Engineer: The target is a polyprenyl synthetase family protein from an Anaerolineae bacterium.

Target sequence: MNTAQSLEAVEQAMYQAIDSDVSVLRDASSHILQAGGKRIRPRLVLLACEAAGGKDLARVIPVAAAVELVHTASVVHDDINDHGVMRRGRPSVNSIWGRTFALLTGDFLFTCVYSLMAPYKDLNIILSDETTA

Starting minibinder: DDDDDDDDDELRAIKRRLRPYLKEFRRKAKRASPEEALELFFDARRYAKSVLPSPELGEIFAIIAFAAVIIDADDDRAEAYVEFFLRTVRRRRQ

Folding the sequences together gives this model.
Amino acid sequence: MNTAQSLEAVEQAMYQAIDSDVSVLRDASSHILQAGGKRIRPRLVLLACEAAGGKDLARVIPVAAAVELVHTASVVHDDINDHGVMRRGRPSVNSIWGRTFALLTGDFLFTCVYSLMAPYKDLNIILSDETTA
Amino acid sequence: DDDDDDDDDELRAIKRRLRPYLKEFRRKAKRASPEEALELFFDARRYAKSVLPSPELGEIFAIIAFAAVIIDADDDRAEAYVEFFLRTVRRRRQ
């Protein structure tokens, strides 16, 4: 799997993770992910693995997706705290859905991170007693 | 017979070694340059492979530990990391 294919797989993993029966959470999460971005952090995860001589990037796709969702949640929460009304040329989540749903969206994105990290169950047990992303 | 008590003791021993390492890793990574960050990643990969029961788990542990560096990095710092790591990948492909 090359870098371009891996970045596409990261996009798929993120959108699968935010796919909720609660439509407002799905729509708000989709809104911020659709604002685009360079996906710098997923790229960096993939590059670190490749720099170490890793050949199978597929195994780290969930980590790359999780990192972007943590970043996205932080952006949502920062916009609430800073009263930001615009993000990347689009209305912020808090300006569209209000502060309460923006907070829930940020928290929802963190729960999606735990879902993405589920395949690493043995490592999650080792890491679970610490505050980690 | 390898029951749950033996597995719990092994897991507890692994946790005792990895948790202080991860804490120190995060402290060092807080202000790491791109070169320092890559070096920390290689060190974490090597150490985790010596502690965890498989090389695959060690590699994934190191990537997860490095993810904390990436999460805390602002866009300028992350871009600097991308540029340096990309040069490293290109050099290794030669």
């Amino acid at each position: 799997m090359n870098t371009a294919q891996s970045l596409e797989a990261v996009e798929q993993a993120m959108y699968q993770a935010i796919d909720s029966d609660v439509s407002v959470l799905r729509d708000a999460s989709s809104h911020i992910l659709q604002a685009g971005g360079k996906r710098i952090r997923p790229r960096l995860v993939l590059l670190a693995c490749e720099a170490a001589g890793g050949k199978d990037l597929a195994r780290v796709i969930p980590v790359a997706a999780a990192v972007e969702l943590v970043h996205t949640a932080s952006v949502v929460h920062d916009d609430i705290n800073d009263h930001g009304v615009m993000r990347r040329g689009r209305p912020s989540v808090n300006s569209i859905w209000g502060r309460t749903f923006a907070l829930l969206t940020g928290d929802f994105l963190f729960t999606c991170v735990y879902s993405l990290m589920a395949p690493y169950k043995d490592l999650n047990i080792i890491l679970s007693d610490e505050t980690t992303a | 017979d390898d029951d749950d008590d033996d597995d719990d003791d092994e897991l507890r021993a692994i946790k005792r070694r990895l948790r202080p390492y991860l804490k120190e890793f995060r402290r060092k990574a807080k202000r790491a340059s791109p070169e320092e960050a890559l070096e920390l990643f290689f060190d974490a990969r090597r150490y985790a492979k010596s502690v965890l029961p498989s090389p695959e788990l060690g590699e994934i542990f190191a990537i997860i530990a490095f993810a904390a560096v990436i999460i805390d990095a602002d866009d300028d710092r992350a871009e600097a990391y991308v540029e340096f790591f990309l040069r490293t990948v290109r050099r290794r492909r030669q």

Analyst: Nothing here is measured; all structures and effects on binding are a model's predictions.

Engineer: What does Ile60Val/Ile71Val/Asp75Gln/Arg93Lys do to the binder? Ile60 touches target Tyr120 and Leu123, Ile71 meets target Val67 and Val70, and Asp75 and Arg93 form salt bridges with target Arg41 and Glu50.

Analyst: Predicted affinity is much lower. The variant cannot be placed reliably, so no single substitution can be blamed.

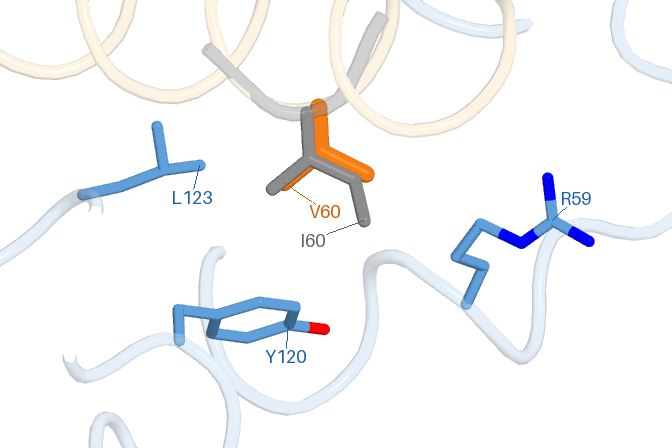
Ile60Val near target Tyr120 and Leu123, with the old side chain gray, the new one orange and target residues blue. Throughout, dashed lines are the polar contacts of just the one model drawn; the text follows the consensus of the predictions, so the two can differ.

Engineer: And Ala67Leu/Val89Glu? Ala67 grazes target Val63 and Val67, while Val89 rests against target Glu50 and Ala51.

Analyst: The predicted effect is strongly negative, with no dependable binding arrangement. Leucine may crowd a tight space, or target Glu50 may repel the glutamate.

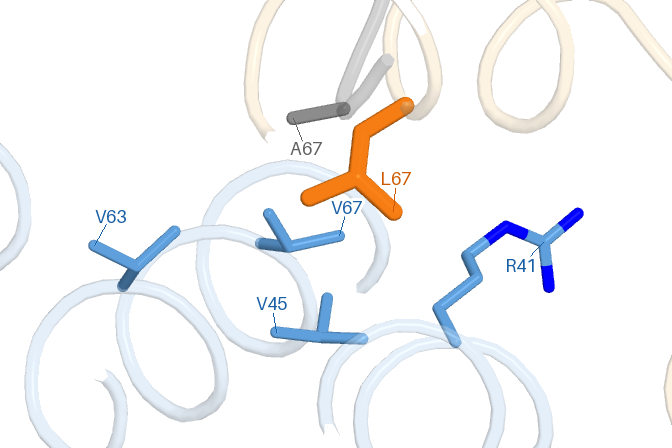
Ala67Leu near target Val63 and Val67.

Engineer: What about Phe41Arg/Ile63Val/Ile70Ser/Tyr81Val? Phe41 covers target Ala48 and Ala52, Ile63 meets target Cys49, Val60 and Val63, and Ile70 and Tyr81 share target Leu44.

Analyst: It is predicted to be very damaging. The placement is uncertain, but polar replacements at 41 and 70 plausibly suit these nonpolar surfaces poorly.

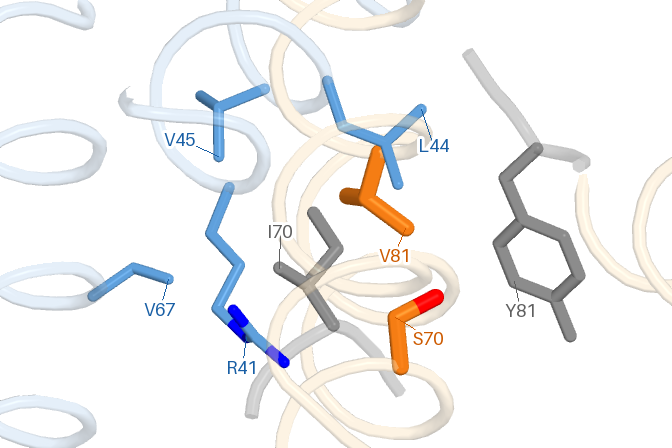
Ile70Ser/Tyr81Val laid onto the parent's pose, near target Arg41 and Leu44.

Engineer: Phe42Leu/Val89Ile? Phe42 lies against target Ala51 and Ala52, and Val89 against target Glu50 and Ala51.

Analyst: Predicted affinity is higher, and this becomes the parent sequence. Leu42 retains target Ala52, Ile89 keeps valine's partners, and binder Phe85 and Thr88 now reach target Ala51. The pair may let helix 4 fit more snugly.

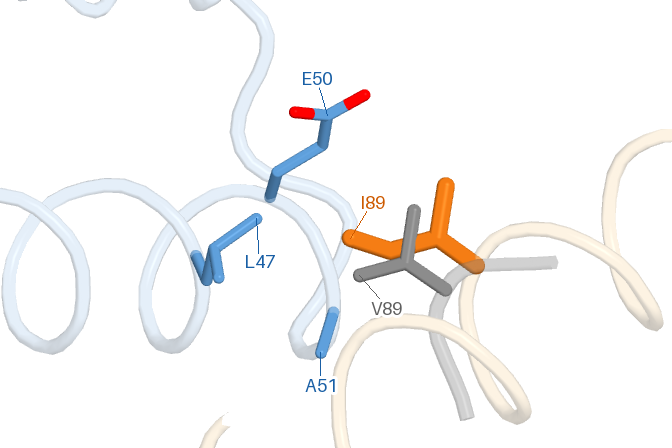
Val89Ile beside target Leu47, Glu50 and Ala51.

Engineer: What does Ala78Leu do? Ala78, on helix 4, touches target Ile40.

Analyst: The predicted effect is positive, so it joins the parent sequence. Leucine extends to target Arg41 and Leu44 as well. Burying more nonpolar surface probably outweighs the lost salt bridge between binder Asp75 and target Arg41.

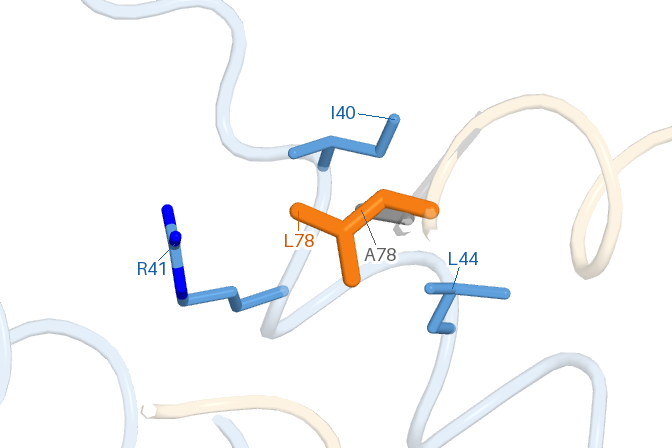
Ala78Leu among target Ile40, Arg41 and Leu44.

Engineer: And Lys15His/Glu79Leu? Lys15 lies along target Ile125 and Ile126, while Glu79 brushes target Lys38 and Ile40.

Analyst: Predicted affinity is far lower. His15 makes no lasting contact, the binder shifts, and its Arg26 loses a salt bridge to target Glu130. Either lysine's long carbon chain or glutamate's charge may be missed.

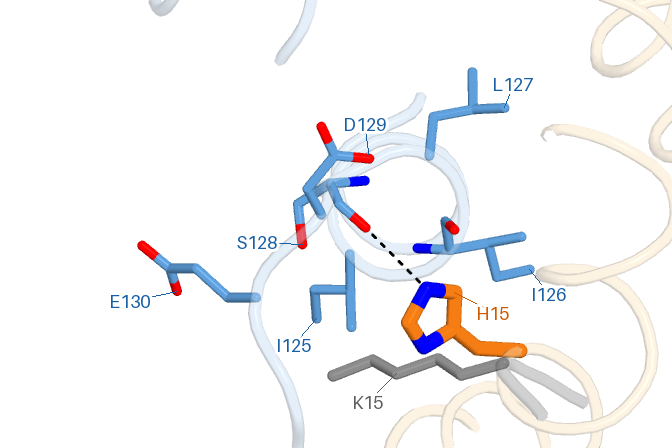
Lys15His near target Ile125 and Ile126.

Engineer: Thr88Tyr? Thr88 touches target Ala51.

Analyst: It is predicted to be tolerated, without displacing the parent sequence. Tyrosine meets the same alanine while binder Leu38 and Phe85 lose it, suggesting a trade of contacts.

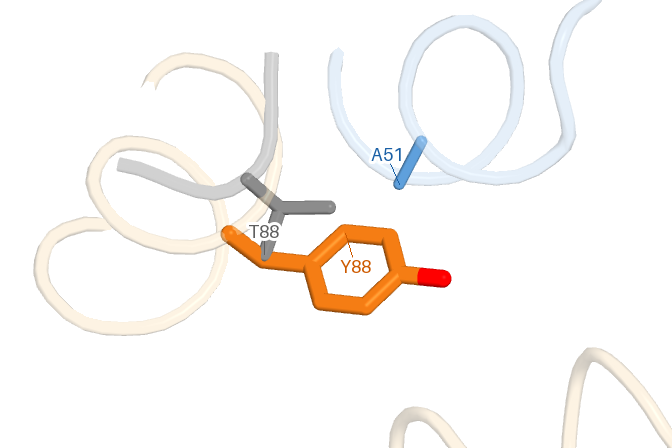
Thr88Tyr beside target Ala51.

Engineer: How about Leu11Tyr/Ile70Pro/Ile71Phe/Leu86Gln? Leu11 grazes target Asp122, Ile70 and Ile71 hydrogen-bond through the backbone to target Arg41, and Leu86 touches target Leu47.

Analyst: The predicted effect is negative. Phe71 lies against target Arg41 and Val67, but Pro70 disengages, and backbone bonds from binder positions 70, 71 and 73 to that arginine disappear. Proline may distort the end of helix 3, though it is not isolated here.

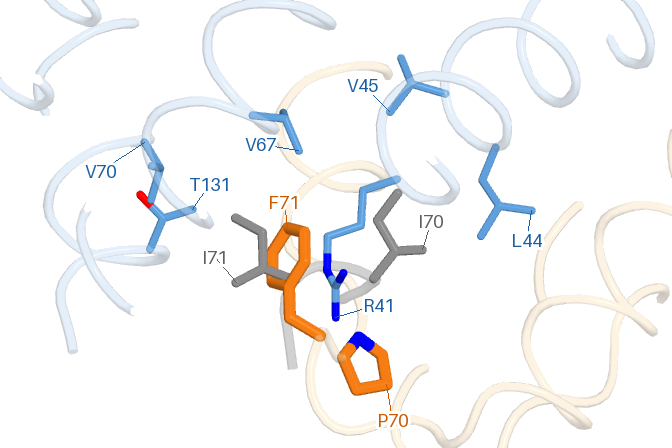
Ile71Phe/Ile70Pro near target Arg41, Leu44 and Val67.

Engineer: And Lys23Arg/Glu59Met/Phe66Leu/Arg87Ala? Glu59 skims target Cys49 and Gly54, Phe66 touches target Ala48, and the others have no regular partner.

Analyst: This is predicted to be advantageous, and all four enter the parent sequence. Met59 settles against target Cys49, Leu66 makes only light contact, and binder Phe41 gains target Ala48. Methionine may suit the nonpolar cysteine better than a charge does, but this variant cannot apportion credit.

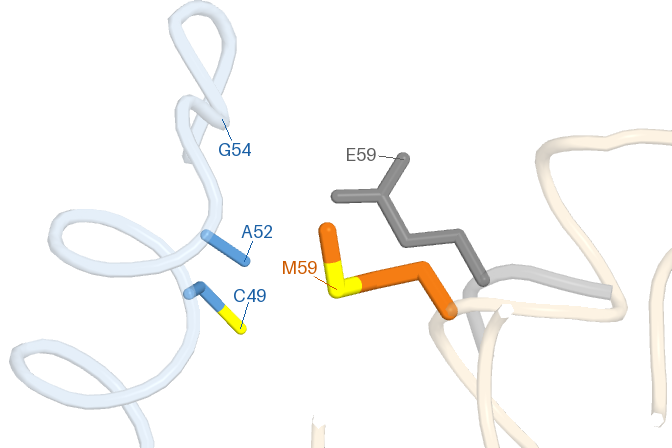
Glu59Met near target Cys49, Ala52 and Gly54.

Engineer: Arg26Lys? Arg26 forms a salt bridge with target Glu130.

Analyst: Predicted affinity is about the same, so arginine stays. Lysine hydrogen-bonds to that glutamate's backbone instead, suggesting the bridge is replaceable.

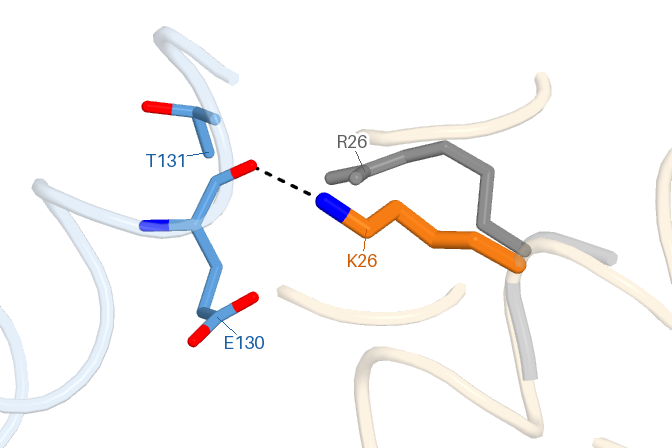
Arg26Lys near target Glu130 and Thr131.

Engineer: What about Ile63Val/Phe85Leu? Ile63 sits among target Val45, Cys49, Val60 and Val63, and Phe85 covers target Leu44, Leu47 and Ala48.

Analyst: The predicted effect is neutral, and neither is kept. The binder's Val63 gives up only the cysteine, while Leu85 retains phenylalanine's partners. Somewhat smaller hydrophobic side chains apparently suffice.

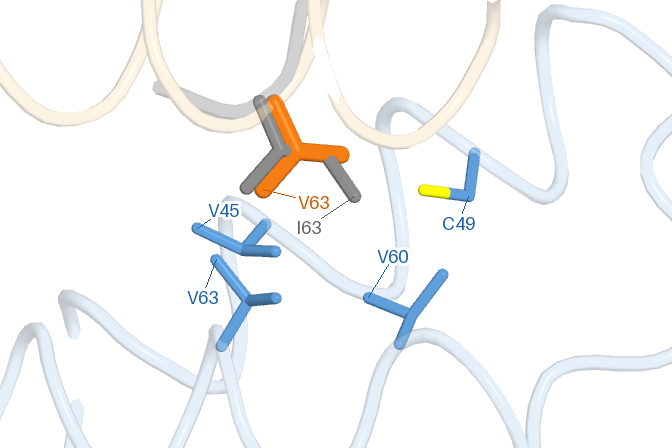
Ile63Val among target Val45, Cys49, Val60 and Val63.

Engineer: Val82Ala? Val82 touches target Leu44 and Leu47.

Analyst: The parent sequence stands, with predicted affinity essentially unchanged. Alanine loses target Leu47, perhaps cheaply because neighboring binder residues also cover it.

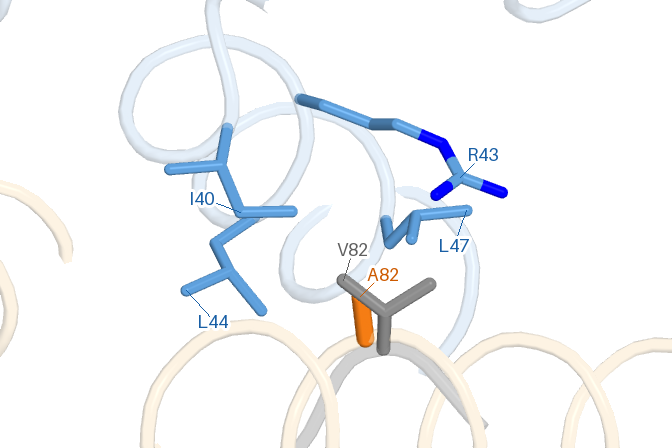
Val82Ala near target Leu44 and Leu47.

Engineer: And Leu22Tyr? Leu22 leans on target Glu130.

Analyst: It is predicted to be tolerated but is not adopted. Tyrosine finds no stable partner, so leucine's contact probably contributes little.

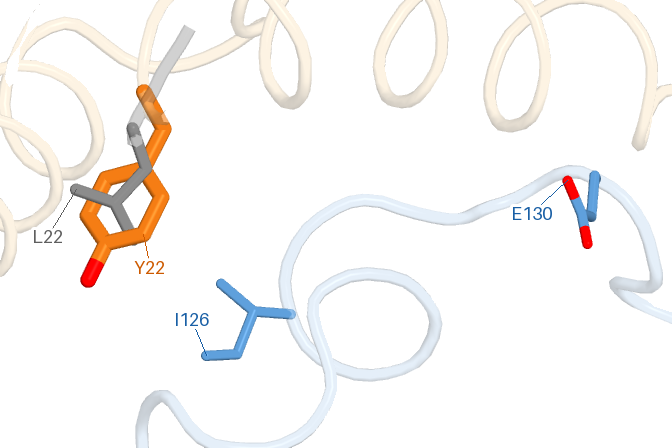
Leu22Tyr near target Ile126 and Glu130.

Engineer: What does Phe41Tyr/Phe85Tyr do? Phe41 meets target Ala48 and Cys49, and Phe85 meets target Leu44, Leu47 and Ala48.

Analyst: The predicted effect is strongly negative. Tyr85 keeps those contacts, but Tyr41 moves to target Ala52, and binder Met59 and Ile63 lose some of theirs. One or both hydroxyls may be hard to accommodate against nonpolar surface.

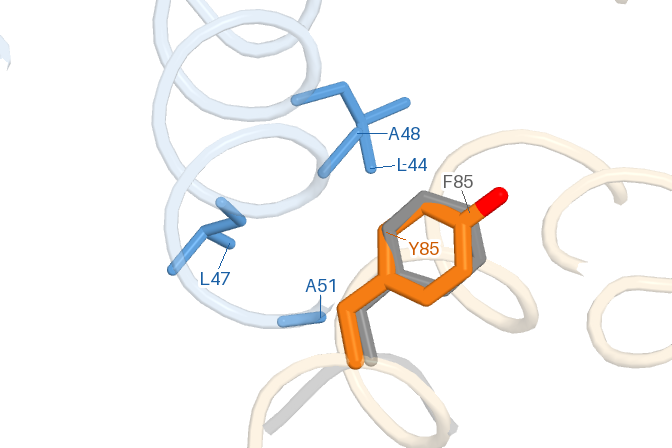
Phe85Tyr beside target Leu44, Leu47 and Ala48.

Engineer: Arg23His/Ile63Arg/Ile70Val/Ile89Leu? Arg23 has no regular partner, Ile63 sits in the target's valine cluster, Ile70 touches target Arg41 and Leu44, and Ile89 meets target Leu47, Glu50 and Ala51.

Analyst: Predicted affinity is much lower, and no trustworthy complex emerges. Burying arginine's charge among valines is a likely cause, though the other substitutions may contribute.

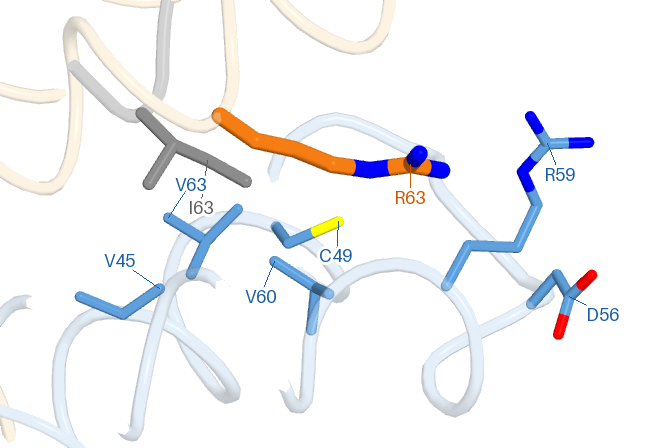
Ile63Arg near target Val45, Val60 and Val63.

Engineer: How about Leu38Glu/Ile70Ala/Leu78Phe/Glu79Asp? Leu38 touches target Ala51, Ile70 and Leu78 share target Arg41 and Leu44, and Glu79 pairs with target Lys38.

Analyst: It is predicted to be severely damaging. With the binding mode unresolved, lost packing at 38 or 70 and crowding at 78 remain guesses.

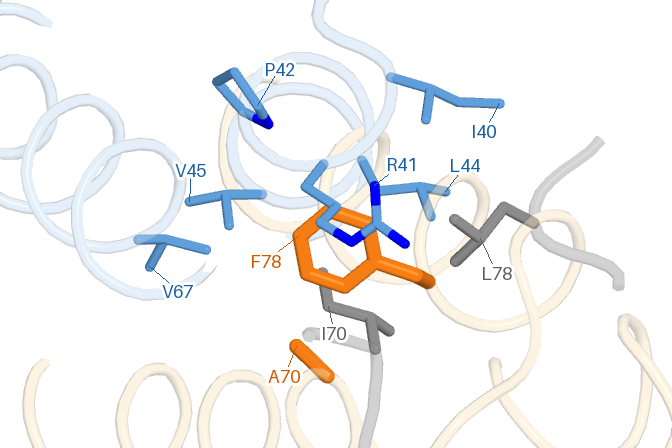
Leu78Phe/Ile70Ala laid onto the parent's pose, near target Ile40, Arg41 and Leu44.

Engineer: And Leu38Phe/Ala73Lys? Leu38 touches target Ala51, and loop residue Ala73 makes a backbone hydrogen bond to target Arg41.

Analyst: Predicted affinity hardly moves, leaving the parent sequence in place. Phe38 adds target Ala52, and Lys73 preserves the bond, presumably because it does not involve the binder's side chain.

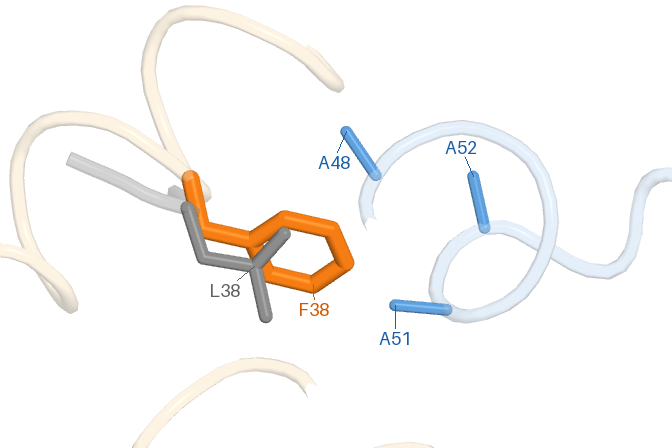
Leu38Phe near target Ala48, Ala51 and Ala52.

Engineer: Met59Asp? Met59 rests against target Cys49.

Analyst: The predicted effect is sharply negative. Aspartate loses the cysteine, and nearby binder Leu57, Ile60 and Phe61 also shed contacts. Together with the earlier glutamate, this suggests that the site prefers a long nonpolar side chain to an acid.

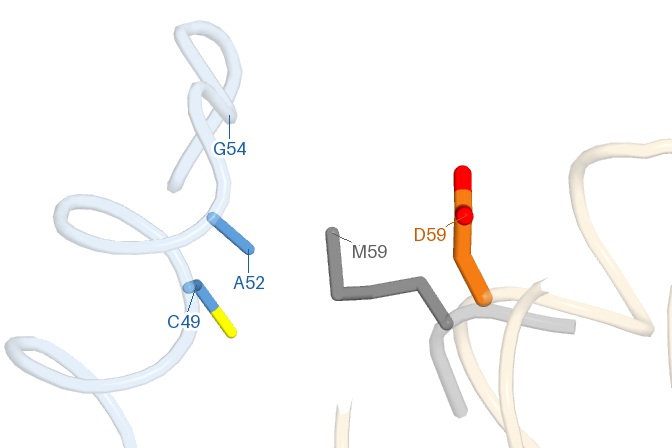
Met59Asp near target Cys49, Ala52 and Gly54.

Engineer: What about Leu11Glu/Phe85Asn? Leu11 touches target Asp122, and Phe85 covers target Leu44, Leu47 and Ala48.

Analyst: Predicted affinity is far lower. Glu11 disengages, possibly repelled by the aspartate. Asn85 touches target Leu47 and Ala51 but leaves Leu44 and Ala48, probably too small and polar to cover them. Either substitution could be responsible.

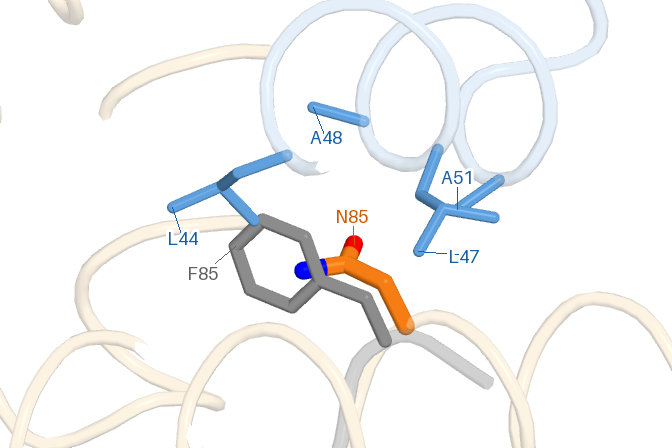
Phe85Asn near target Leu44, Leu47, Ala48 and Ala51.

Engineer: Which design is best overall?

Analyst: The one carrying Lys23Arg/Phe42Leu/Glu59Met/Phe66Leu/Ala78Leu/Arg87Ala/Val89Ile, with a confidently modelled interface and much higher predicted affinity than the start.

Its sequence: DDDDDDDDDELRAIKRRLRPYLREFRRKAKRASPEEALELFLDARRYAKSVLPSPELGMIFAIIALAAVIIDADDDRLEAYVEFFLATIRRRRQ

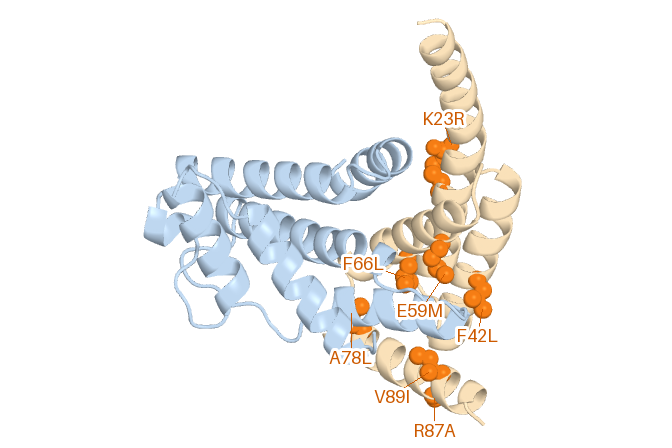
The final complex, with the target pale blue, the binder pale orange and side chains that differ from the start as orange spheres.

Engineer: What does this target want from a binder?

Analyst: The predictions favor nonpolar coverage of the target helix from Ile40 to Ala52. The clearest cases are binder Leu78 against target Ile40, Arg41 and Leu44, and Met59 against target Cys49. Around them, the binder does well with phenylalanine at 41, isoleucine or valine at 63, phenylalanine or leucine at 85, and isoleucine at 70 and 89. Binder Ile60, Phe61 and Ile64 cover target Leu123, Lys15 lies along target Ile125 and Ile126, and the backbone around 70 to 73 holds target Arg41. Binder positions 22, 26, 82 and 88 allow some variation.

The predictions argue against aspartate at 59. Less certainly, since these substitutions come in groups, they disfavor polar or charged side chains at 41, 63, 85 and 89, and replacing Ile70, particularly with proline.